# Shaping a nanobody against a Chitinophagaceae sorting domain protein

The target is a secretion system C-terminal sorting domain-containing protein from Chitinophagaceae, and the sequence here may be one domain of it. The site spans several strands and their neighbouring loops, mixing hydrophobic and charged side chains.

Target sequence: MRQKLNRILQIDQTGSGGNDGTPKVPNPEIMIPKVVVRPNPFFTSITLDVTCAQGKHVIVRMFDEDDKIVKMFSWFLVKGINITNISEVEFLPSGVYSLDIVDLEGDVLYSTHISKG

Starting nanobody (VHH): QVQLQESGGGLVQPGSSLRLSCAASGFTFSKFDMAWVRQAPGKGPEWVSSIVGSGDSSWYATSVKGRFSISRDNPSKTLYLQMNSLRPEDSAVYYCARWITRKNYNQRSYRGQGTQVTVSS

Predicted starting complex, target first:
Amino acid sequence: MRQKLNRILQIDQTGSGGNDGTPKVPNPEIMIPKVVVRPNPFFTSITLDVTCAQGKHVIVRMFDEDDKIVKMFSWFLVKGINITNISEVEFLPSGVYSLDIVDLEGDVLYSTHISKG
Amino acid sequence: QVQLQESGGGLVQPGSSLRLSCAASGFTFSKFDMAWVRQAPGKGPEWVSSIVGSGDSSWYATSVKGRFSISRDNPSKTLYLQMNSLRPEDSAVYYCARWITRKNYNQRSYRGQGTQVTVSS
Repeated sequence: MRQKLNRILQIDQTGSGGNDGTPKVPNPEIMIPKVVVRPNPFFTSITLDVTCAQGKHVIVRMFDEDDKIVKMFSWFLVKGINITNISEVEFLPSGVYSLDIVDLEGDVLYSTHISKG
Repeated sequence: QVQLQESGGGLVQPGSSLRLSCAASGFTFSKFDMAWVRQAPGKGPEWVSSIVGSGDSSWYATSVKGRFSISRDNPSKTLYLQMNSLRPEDSAVYYCARWITRKNYNQRSYRGQGTQVTVSS
């Protein structure tokens, strides 16, 4: 079942520093209308299938149950369909993991849970 | 309130090394993952490296892996980027960033004003 991607709540950006005047994060559904993470449960690899409305650098992060990052990499999405694999996951403990896709400001564009079998 | 101040940039020749620093204040430094992001003129921003709050794990963009090393000193609330074997394509403004983690999705990311690194012969 496809995870609903049309609502990623963003906190209003406030504070001092280099982000003054930074535009609000665009509606993630418009930027990334489709994300498929498979298989679930995963064993030896995870496939990310992402459709993106325009070219964009993103960061993929994967967290264990203690919110520790276990995988992290950059990915340049082209307009249209983008597919990549997360490998070297077979030795991860069984359990529930979180996976998100963030922009380079660190704002969340997509988030889901996946299970290691 | 949250403040991040980068320093250590400069004009260097290819093959040189530089060490960037980022002084942090206004938050509990050790509880936040930190990142370096860079942006060259006319290009979009590019992630360089990240490090977890404890300092125990770090990750690198493929373009810098093996040449750059991220570290942090939690007592002094300082993030570092050691840049070795610098190339002209590393020329950019480098920003220190505090990242949203799963524990703090209701907070925002921050970055500093940046420090310029220029690598030219």

Every structure and outcome below comes from computation, with nothing measured in an assay. Residues are numbered sequentially along each chain, not by an antibody scheme.

At the start, the binder's framework residue W47 lies against target I59, M72, F73 and S74, while its CDR2 and CDR3 loops reach other parts of the site. Each variant is built on and compared with the baseline, the best design so far.

## CDR3 and the surface around target R61

Binder W99, in CDR3, rests against target I59, R61, M72 and G106. Would W99V be a gain or a loss for predicted binding? A large loss, so tryptophan stays. The variant cannot be placed on the target with confidence. A short, branched valine probably cannot span the surface that the indole ring covers.

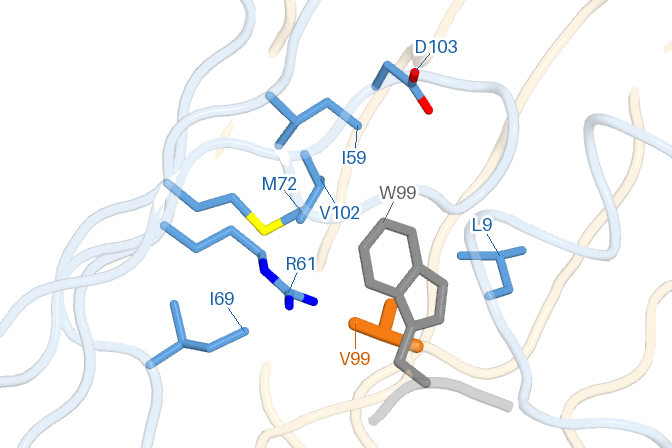
W99V is shown near target I59, R61 and M72, with the old side chain gray, the new one orange and target residues blue. The close-ups each come from a single predicted structure, whose polar contacts are dashed; the text counts only contacts that most of the models share.

In CDR3, the backbone of I100 hydrogen-bonds to target R61, K103 leans on target D67, and N106 grazes target I11. Does combining I100P, K103S and N106P improve predicted binding? No, it is roughly neutral, and the baseline stands. In a shifted pose, P100 keeps the backbone bond and meets target G106, S103 only brushes D67, and P106 has no lasting partner. Proline retains a backbone carbonyl, which may explain why the bond to R61 survives.

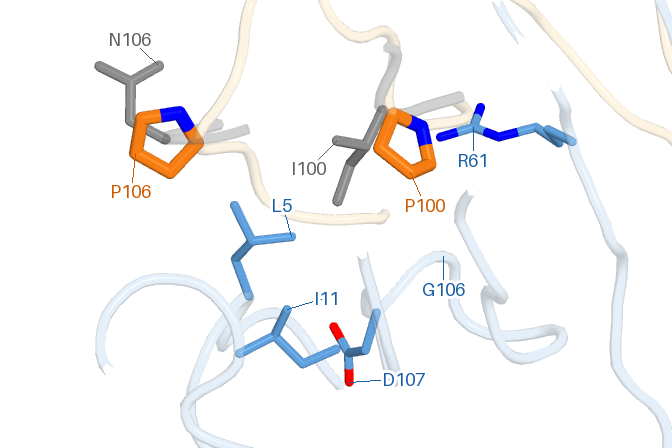
I100P and N106P are shown with target I11, R61 and G106.

Binder S50, in CDR2, sits against target M72. In CDR3, R102 forms a salt bridge with target D67 and a hydrogen bond with S98, while Y105 bonds to target D100 and touches V108. Could S50D, R102N and Y105N together boost binding? No, they are predicted to reduce it sharply, and none is kept. No reliable pose emerges. The asparagines may fall short of the old partners, and aspartate puts a charge beside methionine, but these effects cannot be separated.

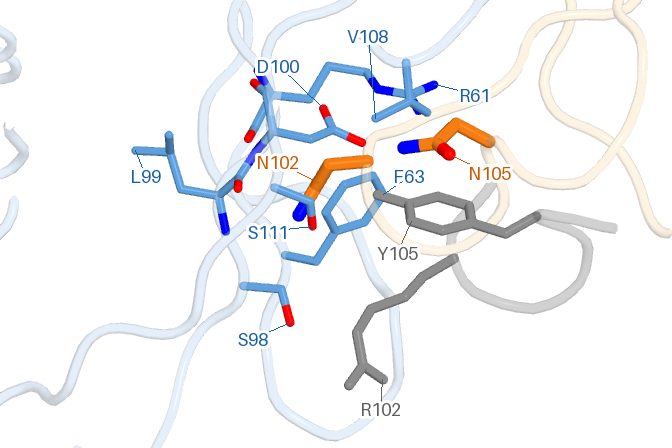
R102N and Y105N are laid onto the earlier design's pose, near target S98, D100 and V108.

## The binder loops around target M72, I69 and D67

Binder S50 contacts target M72, while R108 in CDR3 just reaches target D12. What does pairing S50D with R108P do to predicted affinity? It reduces it, and the baseline is unchanged. The binder's placement becomes uncertain. Stripping water from a carboxylate beside M72 could be costly, although proline might also distort CDR3.

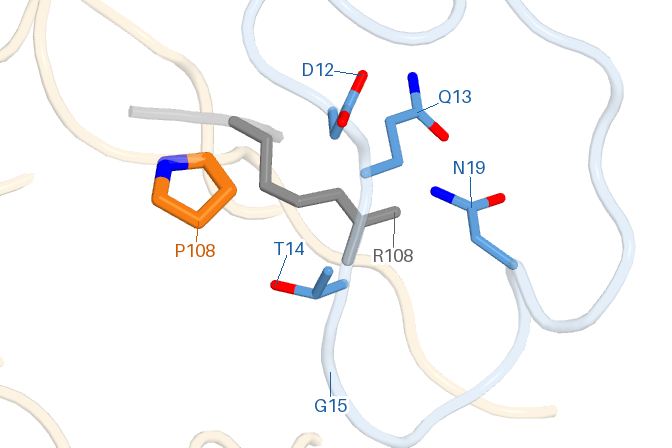
R108P is laid onto the earlier design's pose, near target D12, Q13 and T14.

Binder D33, in CDR1, skims target I69, S50 meets target M72, and I100 makes its backbone bond to target R61. Would D33V, S50W and I100H amount to a gain or a loss? A large predicted loss, so all are set aside. There is no dependable pose to inspect. Tryptophan may be too bulky for the space serine occupies, but either companion could contribute.

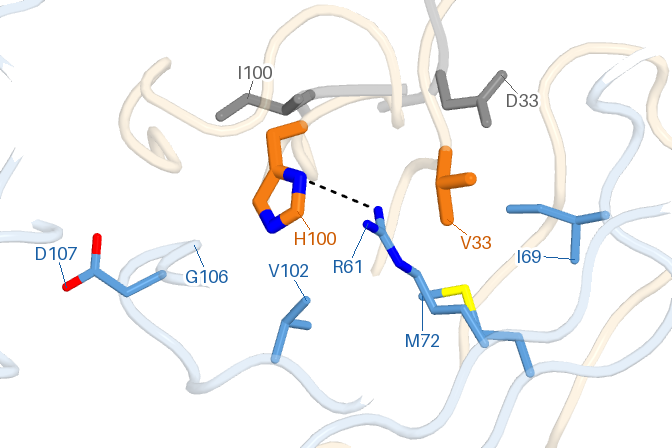
I100H and D33V are shown with target R61, I69 and M72.

Binder D33 lies at the edge of target I69, while R102 and K103 both touch target D67, with R102 supplying the salt bridge and a bond to target S98. Do D33I, R102H and K103R improve predicted binding? No, it stays about level, and the starting design remains the baseline. The pose shifts, bringing I33 against target F63. H102 contacts F63 too and hydrogen-bonds to D67 and S98, while R103 touches D67 and bonds to the target's E65 backbone. Histidine may stand in for arginine by keeping the same polar partners, perhaps helped by the other substitutions.

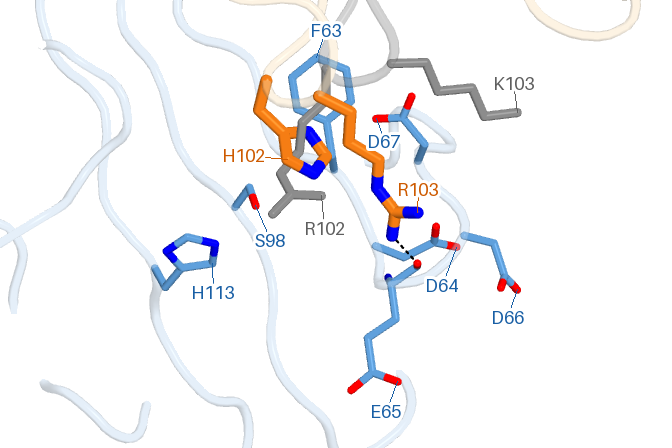
R102H and K103R are shown with target F63, E65, D67 and S98.

## CDR3 and the target stretch from S98 to V108

Near the end of CDR3, S109 hydrogen-bonds to the backbone of target E105. Could S109T boost binding? Yes, it is predicted to, and this variant becomes the baseline. The binder shifts, leaving T109 only lightly touching target E105 and G106. Binder W99 trades target M72 for L104, and framework R111 loses its salt bridge with E105. These contacts do not explain the gain, though threonine's branching may favor a different loop shape.

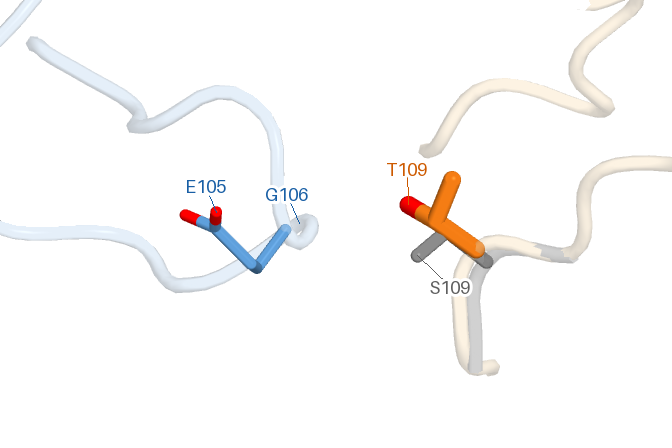
S109T is shown beside target E105 and G106, with the old binder laid onto the new pose.

Binder I100 now rests on target V102 and G106 as well as bonding to R61, and binder Y105 engages target D100 and V108. What do I100T and Y105F do to predicted affinity? They reduce it greatly, and neither is carried forward. The complex has no trustworthy pose. Phenylalanine lacks the hydroxyl that can bond to D100, and threonine offers V102 less hydrophobic surface, so either could be responsible.

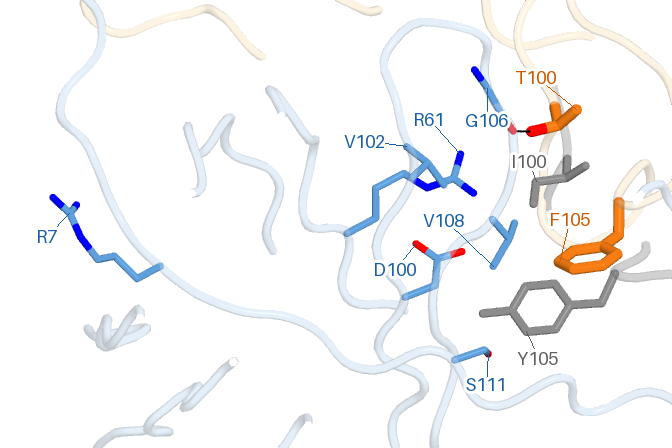
Y105F and I100T are shown with target R61, D100, V102 and V108.

Binder S50 still meets target M72, while R102 lies along target F63, D67 and S98 and keeps its salt bridge. Would S50I with R102T be a gain or a loss? A heavy loss in the prediction, leaving the baseline as it is. No clear binding arrangement appears. Threonine cannot replace arginine's charge or reach, and isoleucine may crowd M72, but their shares are unknown.

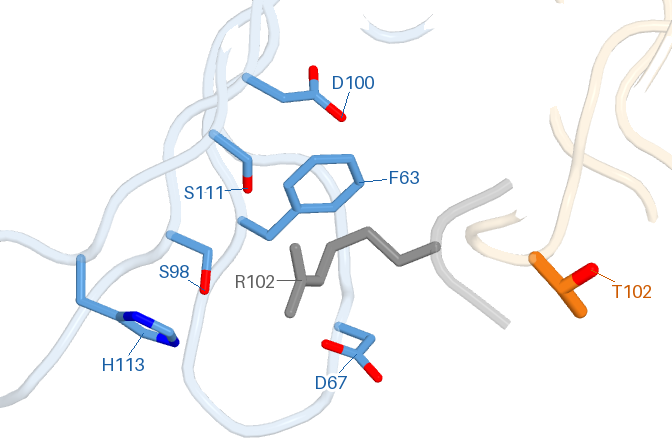
R102T is laid onto the earlier design's pose, near target F63, D67 and S98.

## Target I69, M72 and the E105 loop

Binder D33 makes only glancing contact with target I69, as does binder T109 with target E105 and G106. Do D33L and T109P improve predicted binding? Yes, and both enter the baseline. In the adjusted pose, L33 settles against I69 and P109 against E105 and G106. Binder K103 gains packing against target D67 as R102 loses it. Leucine plausibly suits a hydrophobic neighbour better than aspartate does, and proline may steady CDR3, though neither is tested alone.

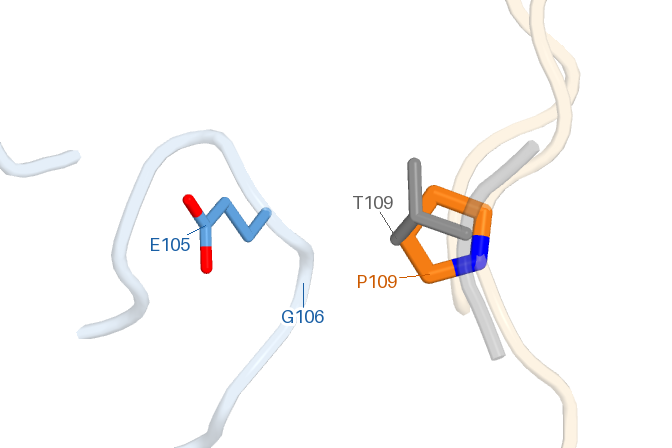
T109P is shown beside target E105 and G106.

Binder S50 touches target M72, N106 has no regular partner, and R108 now rests on target R2. Could S50T, N106D and R108N strengthen binding? No, they are expected to weaken it, and all are dropped. T50 keeps the M72 contact, D106 remains unpartnered, and N108 grazes target L5. As the pose moves, binder T101 gains contacts with target F63 and D67 and R111 regains its salt bridge, but binder W47 leaves target F73. Lost packing may outweigh the additions, although the contacts single out no cause.

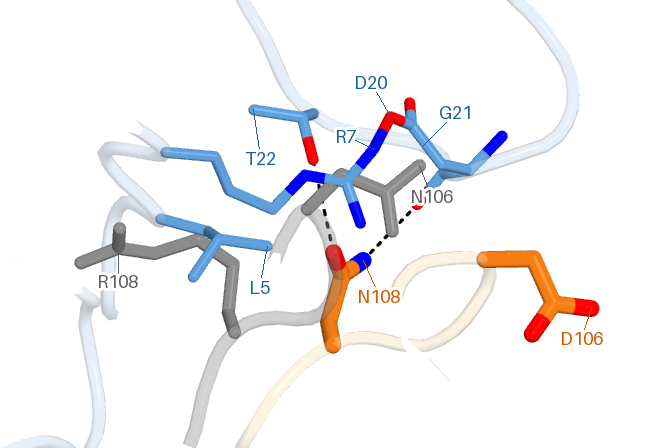
R108N and N106D are shown near target L5, R7 and D20, with the old binder laid onto the new pose.

Within CDR3, W99 now leans on target I59, Y105 bonds to target D100 and touches V108, and P109 lies against target E105 and G106. What do W99M, Y105H and P109T do to predicted affinity? They raise it, and this variant becomes the baseline. The pose shifts so that M99 only skims target I59 and M72, H105 has no stable contact, and binder K103 leaves target D67. T109, however, hydrogen-bonds to the backbone of target L104 and G106, rests against E105 and pairs with it backbone to backbone. This network may offset the lost contacts. Threonine did not form it earlier, so it probably depends on the surrounding substitutions.

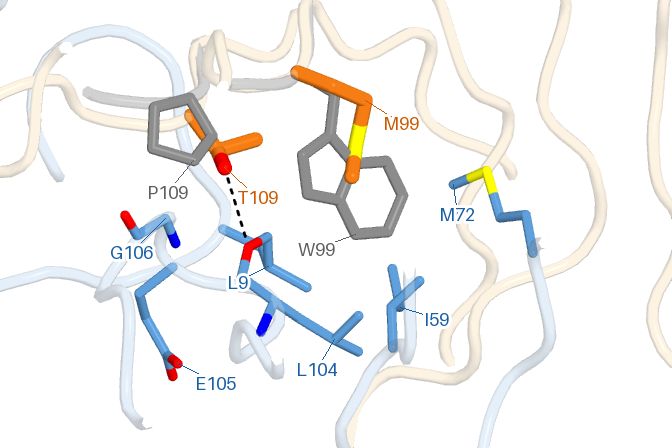
P109T and W99M are shown with target I59, M72, L104, E105 and G106, with the old binder laid onto the new pose.

## The binder loops over the target's strands

Binder I100 bonds through its backbone to target R61 and covers V102 and G106, while binder H105 has no consistent partner. Would I100P with H105Y be a gain or a loss? A predicted loss, so the baseline holds. In the shifted pose, P100 keeps R61 and G106 but gives up V102, Y105 finds no lasting contact, and binder R102 stops packing against target S98. Losing V102 may matter, which would fit the neutral result for the earlier I100P variant, whose baseline lacked that contact. An effect of H105Y cannot be excluded.

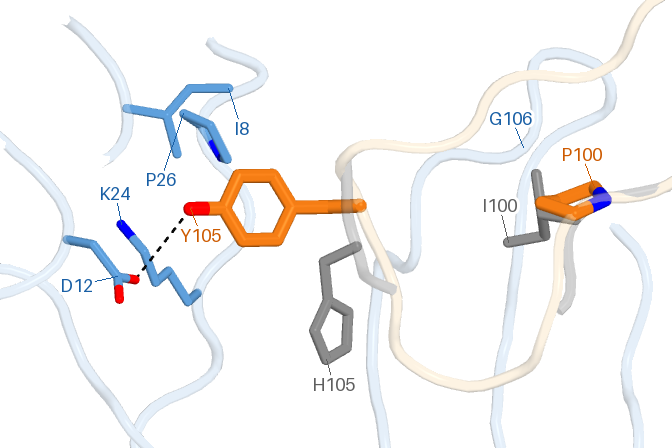
I100P and H105Y are shown with target I8, D12 and G106, with the old binder laid onto the new pose.

Binder R102 lies against target F63 and S98, forms a salt bridge with D67 and hydrogen-bonds to S98. Does R102S improve predicted binding? No, it makes it much worse, and arginine stays. The pose moves, and S102 merely brushes target R61. This lone substitution isolates the position: serine is probably too short to engage D67 and S98 together, as both arginine and histidine can.

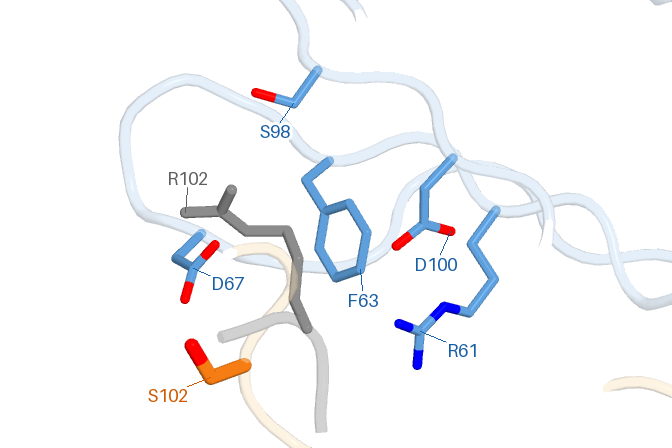
R102S is shown with target R61, F63, D67 and S98.

Binder M99 lightly touches target I59 and M72, while R102 engages target F63, D67 and S98. Could M99Y with R102N boost binding? No, a steep drop is predicted, and neither is adopted. The binder has no convincing placement. Losing arginine's reach and charge is a likely cause, given the serine result, though tyrosine may also fit poorly.

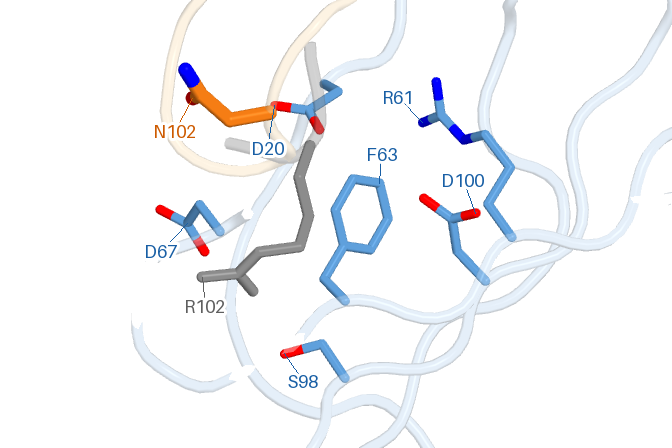
R102N is shown with target F63, D67 and S98.

Binder L33 rests on target I69 and M72, S50 also meets M72, and Q107 in CDR3 grazes target G106. What do L33V, S50M and Q107S do to predicted affinity? They reduce it greatly, so the baseline is retained. Without a secure pose, the reason is tentative: valine may fall short of leucine's partners, methionine may crowd M72, and the effect of Q107S is unknown.

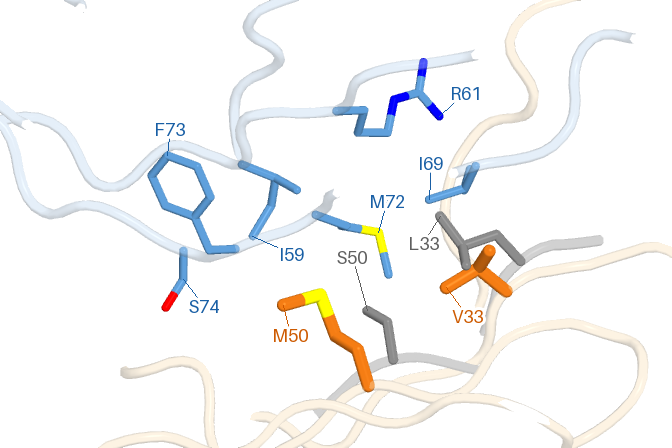
L33V and S50M are shown with target I59, I69 and M72.

## The whole interface

The best design overall carries D33L, W99M, Y105H and S109T. It is predicted to bind far better than the starting nanobody, and its interface is modelled with confidence.

Final sequence: QVQLQESGGGLVQPGSSLRLSCAASGFTFSKFLMAWVRQAPGKGPEWVSSIVGSGDSSWYATSVKGRFSISRDNPSKTLYLQMNSLRPEDSAVYYCARMITRKNHNQRTYRGQGTQVTVSS

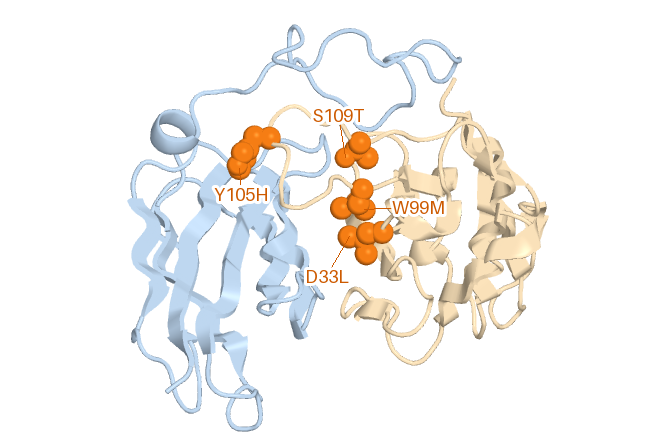
The whole final complex is shown with the target pale blue, the binder pale orange and the side chains that differ from the start as orange spheres.

The predictions favor hydrophobic cover over target I59, I69, M72 and F73, supplied by binder L33, W47 and W59, with framework P45 and E46 meeting target H57. Of these binder positions, only 33 is varied. Beside target M72 they favor a small serine at binder position 50. Every variant with a larger or charged residue there fares worse, though always alongside other substitutions.

In CDR3, they favor isoleucine at 100, with its backbone bonded to target R61 and its side chain against V102. Position 102 calls for a hydrogen-bond donor that reaches target D67 and S98, such as arginine or possibly histidine. Threonine at 109 helps even alone, and in the final design it bonds to the target backbone from L104 to G106. Methionine at 99 and histidine at 105 are supported only in combination with it.

The predictions argue most directly against valine at binder position 99 and serine at 102. With less certainty, they also disfavor asparagine or threonine at 102 and added bulk or charge at 50.